Engineer: The starting design is a 77-residue minibinder against [ribosomal protein bS18]-alanine N-acetyltransferase.

Target: MTLADLPAVMVIEHESFTLPWSEEAFRNELTHNHFARYQIMEYRGETIGYAGMWTILDEAHVTNIAVRTAYRGRHLGEKLLRRMMDWAIELGMVRMTLEVRVSNIVARTLYEKMGFTPAGVRKGYYSDNHEDAIIMWCELPRSQSETGEGSEGSW

Starting binder: MSEEEEEKARKMRRYKRRLAEIDKAIVLLVEYMGLFAKVNPGDESEQANRQPKLQPRLLKKLYARRKKALAAMAALQ

Modelled complex:
């Protein structure tokens, strides 16, 4: 994700969340947050989704996953999260975490399928309806570059 | 050096590197928290909807890991 992507990202943000981030908040996340890792998903030149995480030490903390309403139900949220997991592995992260609404059974089932397990509850976590969040963690496999293979035949 | 002394030295270098990474992360996080508060006054509600109190929780976690690393280094000496 770059600053040039923000107009399209803001369309998705406003349709996806009751209290969307401002464009300025996204701009500051991209330009001043050294932990931030953000990707967009494109289809036929259109930005149709985005995901973000913070990578701190050996952990990735998912901050955002959003897919345009018109493109939901096509496993694109799963593809986005898989891309974020692969990127976290490349960056040397050994585990990933996210929070999910207790009522969001579809997302919880998906995350469990992807290797996330429940690790706790944050009471009243979501300010819109005071819903609890389930904290979930996933162990990440080691990157091949992390095995320390400095190949003499390297490119 | 004996193999035992080499292992202690290797562990000490690893912990020192880890401590430096933790301290850098603390500095960067505190700097971003200060910037965020200035640019988004009252915007705690935006984070509260999706990632409430993420920044303070991560800072607390970084200090806990810092304390653990210092304790492990002290045990090697």
């Amino acid at each position: 994700m770059t600053l040039a992507d923000l107009p399209a990202v803001m369309v998705i943000e406003h349709e996806s969340f009751t209290l969307p981030w401002s464009e300025e908040a996204f701009r500051n996340e991209l330009t001043h947050n050294h932990f931030a890792r953000y990707q967009i998903m494109e289809y036929r030149g259109e930005t149709i989704g985005y995901a973000g995480m913070w990578t701190i030490l050996d952990e990735a903390h998912v901050t955002n996953i959003a897919v345009r309403t018109a493109y939901r139900g096509r496993h694109l949220g799963e593809k986005l999260l898989r891309r974020m997991m692969d990127w976290a592995i490349e960056l040397g992260m050994v585990r990933m975490t996210l929070e999910v609404r207790v009522s969001n059974i579809v997302a919880r089932t998906l995350y469990e399928k992807m290797g996330f397990t429940p690790a706790g509850v944050r009471k009243g976590y979501y300010s819109d309806n005071h819903e609890d969040a389930i904290i979930m963690w996933c162990e990440l496999p080691r990157s091949q570059s992390e095995t320390g293979e400095g190949s003499e035949g390297s490119w | 050096m004996s193999e035992e002394e080499e292992e202690k030295a290797r562990k000490m270098r690893r912990y020192k590197r880890r401590l430096a990474e933790i301290d850098k992360a603390i500095v960067l996080l505190v700097e971003y928290m200060g910037l965020f508060a200035k640019v988004n006054p009252g915007d705690e509600s935006e984070q509260a909807n999706r990632q409430p109190k993420l920044q303070p929780r991560l800072l607390k976690k970084l200090y806990a890991r810092r304390k653990k690393a210092l304790a492990a280094m002290a045990a090697l000496q």

How does it sit?

Analyst: All structures and binding outcomes here are computer predictions, not measurements. The binder's first helix lays I22, A25, L28 and L29 across target L57, F35, H34 and W54, while its Y32 hydrogen-bonds to target E29. The second helix brings L54, Q55, L58 and L62 against target W54, I56, L57 and H61. Binder K61 and R65 pair with the target's acidic D58 and E59.

Engineer: Would the replacement L35S give me a better binder?

Analyst: Yes, a better one is predicted, and it becomes the best design so far. In the first helix, leucine only leans on target H32. Serine keeps that contact and hydrogen-bonds to target N28, so a small polar residue may suit this polar edge. Other contacts shift too, with binder Q51 reaching target W21 but losing its bond to target E99.

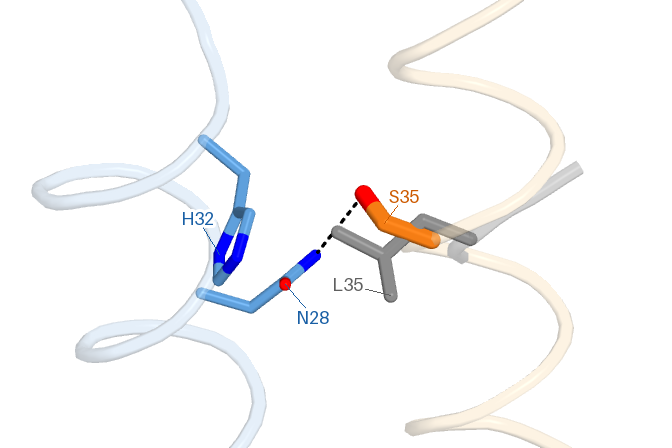
L35S beside target N28 and H32, with the old side chain gray, the new one orange and target residues blue. Here and below, any dashes link polar atoms that lie close in one sampled model; the text counts only contacts that most of the models share.

Engineer: Does R17H bind more tightly or more loosely than the best design so far?

Analyst: Neither, by prediction. The first-helix arginine only grazes G153 and S154 in the target's tail, and histidine makes no lasting contact, so there seems little to lose.

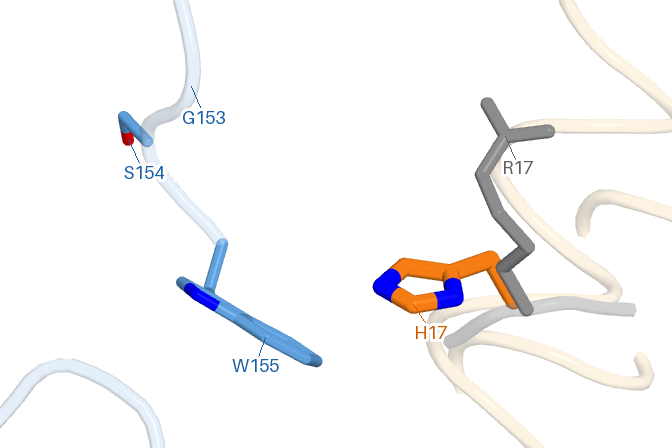
R17H with target G153, S154 and W155.

Engineer: Can A48S be regarded as beneficial?

Analyst: No, it is modelled as inconsequential. This second-helix alanine just brushes target W21, and serine's hydroxyl finds no regular partner on the target.

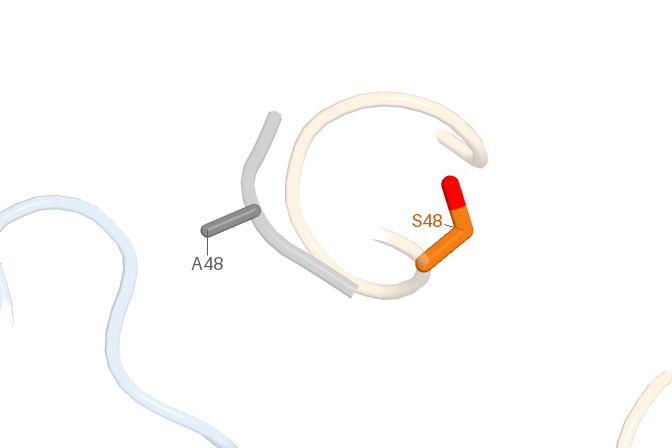
A48S, with the old binder laid onto the new pose and no target residue close enough to draw.

Engineer: Any binding benefit from R17K?

Analyst: No predicted benefit, no harm. Lysine keeps the positive charge but drops the faint contact with target G153 and S154. As with histidine, the position appears peripheral.

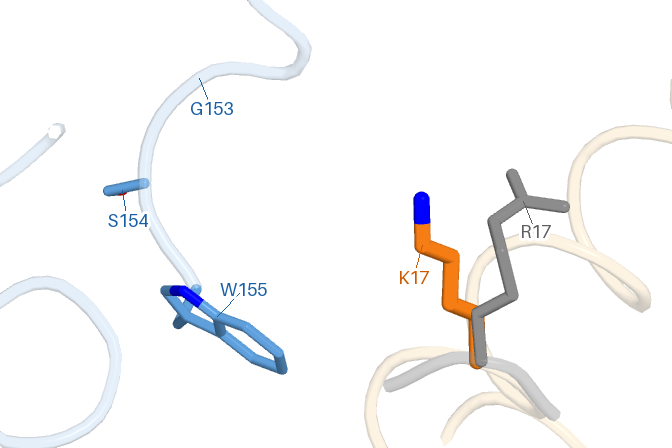
R17K with target G153, S154 and W155.

Engineer: Is Q55M expected to enhance or reduce affinity?

Analyst: It is expected to enhance it, and it is carried forward with L35S. Both side chains rest on target W54 from the second helix. Binder L29 and R50 lose contacts with target W54 and N64 respectively, so added contacts don't explain the gain. Plausibly, a flexible nonpolar chain suits the tryptophan ring better than an amide, which is costly to strip of water.

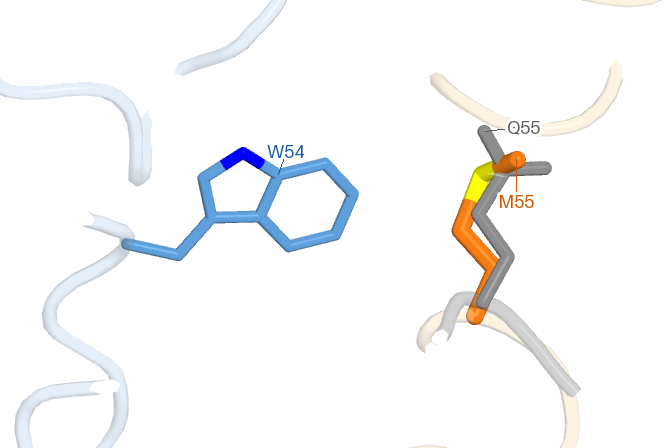
Q55M with target W54.

Engineer: With R14H and E21K together, would the binder hold on more firmly?

Analyst: No, about as firmly, in the prediction. In the first helix, position 14 gives up its salt bridge to target E152, and position 21 trades contact with target W155 for a glancing touch on target L57. Those two links to the tail seem dispensable.

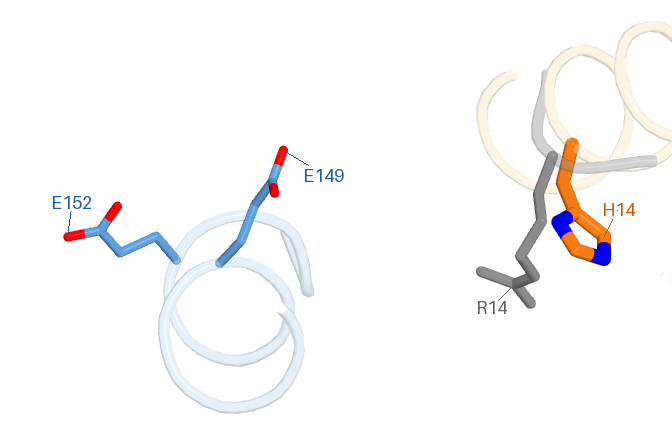
R14H with target E149 and E152.

Engineer: Would R57I give me a better binder?

Analyst: No, an equivalent one is predicted, so it is set aside. The second-helix arginine forms a salt bridge with target E99 but also lies near the like-charged target R122. Isoleucine still touches R122 while removing both attraction and repulsion, which may cancel.

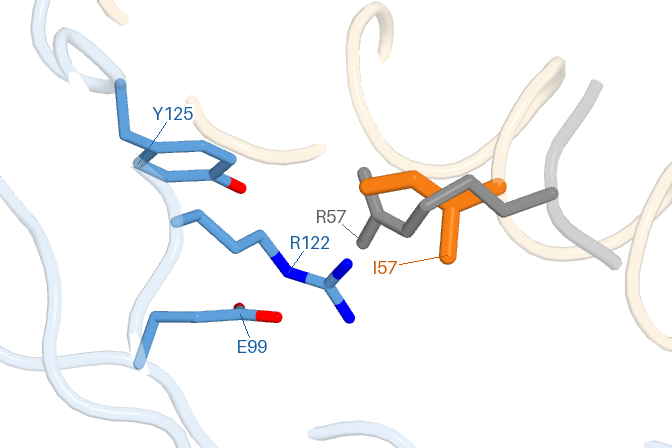
R57I with target E99, R122 and Y125.

Engineer: Does I22S with L58M bind more tightly or more loosely?

Analyst: More loosely than the best design so far, the prediction says, so neither is kept. Binder I22 lies against target L57 and W155, and serine loses both. At binder position 58, methionine retains target I56 and H61 but loses W54. Salt bridges to target E152 and D58 also go. Thinner hydrophobic contact is a likely cause, though the blame can't be assigned to either replacement.

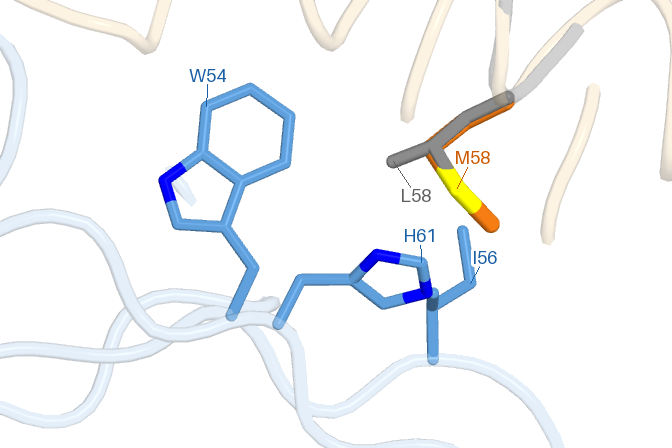
L58M with target W54, I56 and H61.

Engineer: Can R50K be regarded as beneficial?

Analyst: No, its computed effect is negligible. By now this second-helix arginine rests against target T63. Lysine instead hydrogen-bonds to the backbone of target E99, and binder R14 loses its bridge to target E152, with no net advantage.

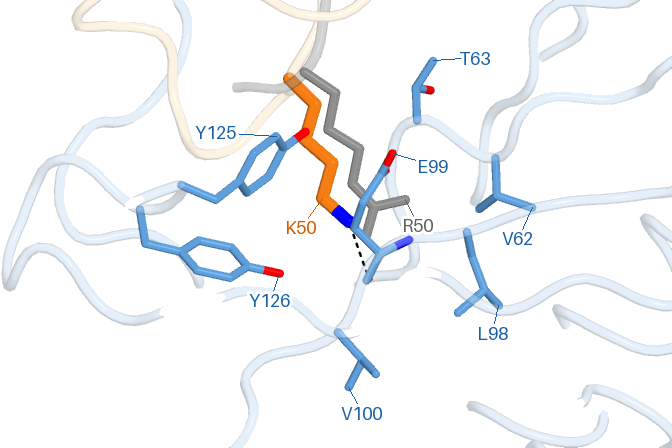
R50K with nearby target residues, including T63, E99 and Y125.

Engineer: Any binding benefit from E21S?

Analyst: None predicted, and no harm. Glutamate lies against target W155, whereas the shorter serine only skims it and target L57. Binder I22 also loses W155, while binder E46 gains a hydrogen bond to target S127, which may compensate.

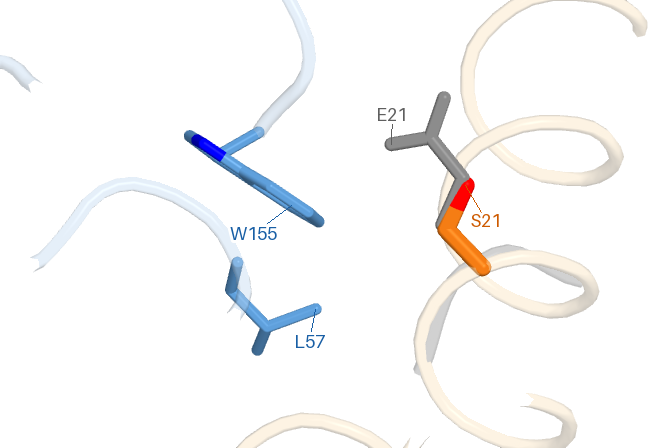
E21S with target L57 and W155.

Engineer: Is N49F expected to enhance or reduce affinity?

Analyst: It is expected to do neither. The second-helix asparagine has only a fleeting contact with target W21, and phenylalanine an equally faint one with target L19. A large ring probably adds little unless it is buried.

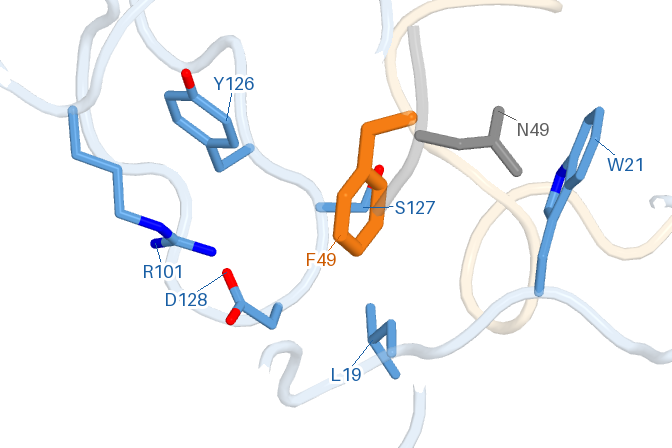
N49F with nearby target residues, including L19, W21 and Y126.

Engineer: With Q51H, would the binder hold on more firmly?

Analyst: No, the modelled grip is about the same. From the second helix, glutamine contacts target W21, W54 and T63 and hydrogen-bonds to target Y38. Histidine keeps the first three and bonds to target E29 instead, apparently an even exchange of polar partners.

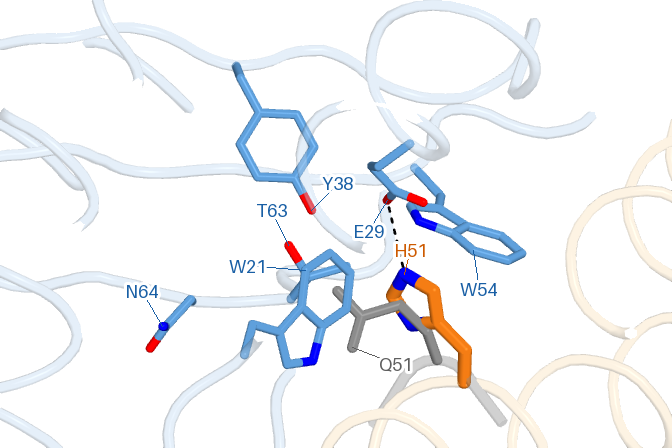
Q51H with nearby target residues, including W21, E29, Y38 and W54.

Engineer: Would R50H give me a better binder?

Analyst: No, it is predicted to be equivalent. Histidine keeps arginine's contact with target T63 and adds a hydrogen bond to target Y125, while binder R14 again loses target E152. This site seems to accept several polar side chains.

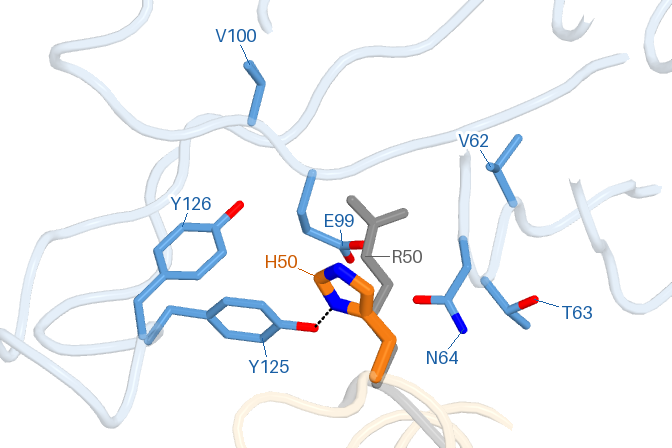
R50H with nearby target residues, including T63 and Y125.

Engineer: Does Q51L with R57I bind more tightly or more loosely?

Analyst: More tightly, by prediction, and both join the best design so far. Leucine gives up target T63 and the bond to target Y38 but stays against target W21 and W54. Isoleucine again sheds the charge interactions with target E99 and R122. Binder N40 and S45 now engage target W21, and binder E46 forms a backbone hydrogen bond with target L19, although binder A25 and L54 lose contacts.

R57I alone is neutral, which points to Q51L or to the combination, as Q51L never appears alone. My inference is that two tryptophans favor a nonpolar neighbor over glutamine or histidine.

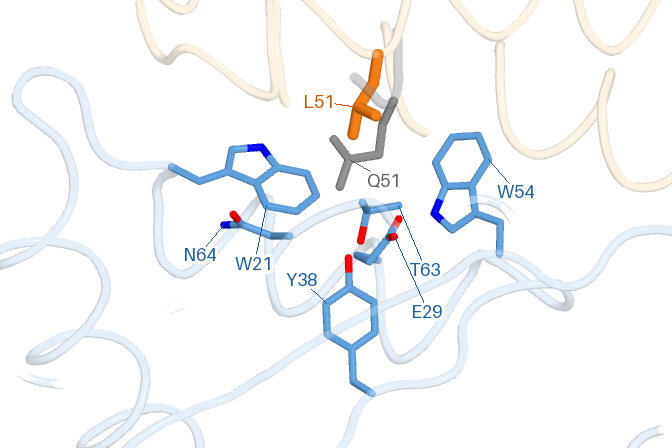
Q51L with nearby target residues, including W21, Y38, W54 and T63.

Engineer: Can E21L be regarded as beneficial?

Analyst: No, it makes no real predicted difference. Leucine meets target W155 just as glutamate does. Hydrophobicity brings no reward here, perhaps because the target's tail is exposed and mobile.

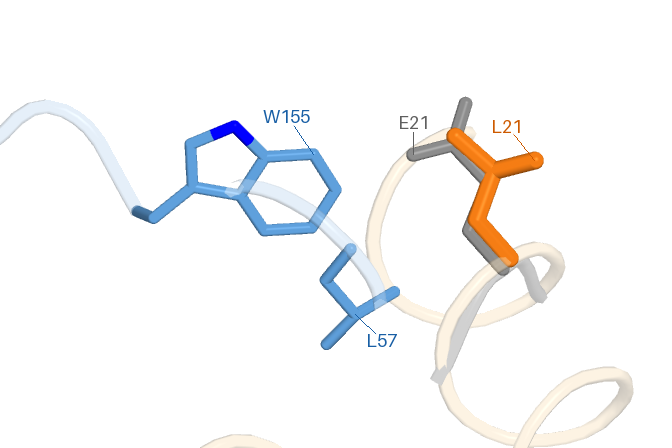
E21L with target L57 and W155.

Engineer: Any binding benefit from R50K with P56G?

Analyst: Neither benefit nor harm is predicted. Lysine keeps arginine's contact with target Y125 but loses its hydrogen bond to the target T63 backbone. At binder position 56, neither proline nor glycine engages the target. Binder K53 loses its bonds to the backbone of target G124 and Y125, while binder N49 gains one to target S127. The polar network seems to rearrange at little cost.

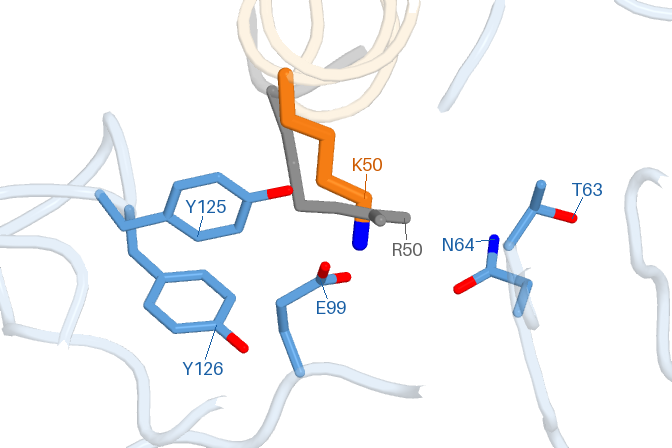
R50K with target T63, N64, E99, Y125 and Y126.

Engineer: Which design is best overall?

Analyst: The one carrying L35S, Q51L, Q55M and R57I. It is predicted to bind far better than the start, with a confidently modelled interface.

Final binder: MSEEEEEKARKMRRYKRRLAEIDKAIVLLVEYMGSFAKVNPGDESEQANRLPKLMPILLKKLYARRKKALAAMAALQ

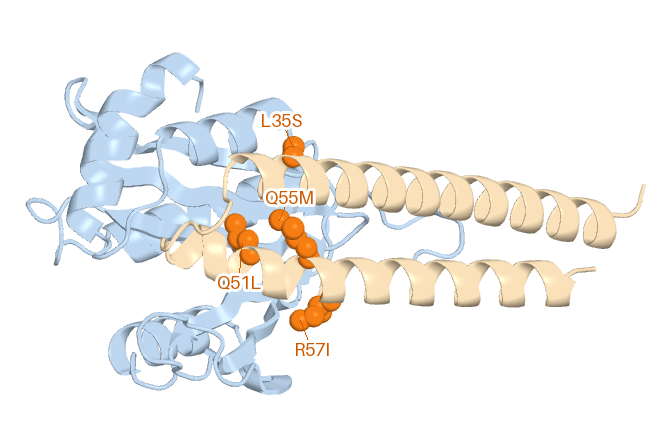
The final complex, with the target pale blue, the binder pale orange and side chains that differ from the start as orange spheres.

Engineer: What does this target want from a binder?

Analyst: The predictions favor nonpolar side chains against its W21 and W54, supplied by binder L51, M55 and L58. That surface continues with binder I22 and L62 against target L57, and binder A25, L28 and L29 against target F35. Polar groups suit the borders, with a small one at binder position 35, Y32 bonding to target E29, and K61 and R65 facing the acidic D58 and E59 of the target, though those last three are never varied. Binder position 57 tolerates losing its charge.

The predictions argue against combining a small polar residue at binder position 22 with methionine at 58. They also offer little reward for the replacements tried at binder positions 14, 17, 21, 48, 49, 50 and 56, even those that add a hydrogen bond or a hydrophobic side chain.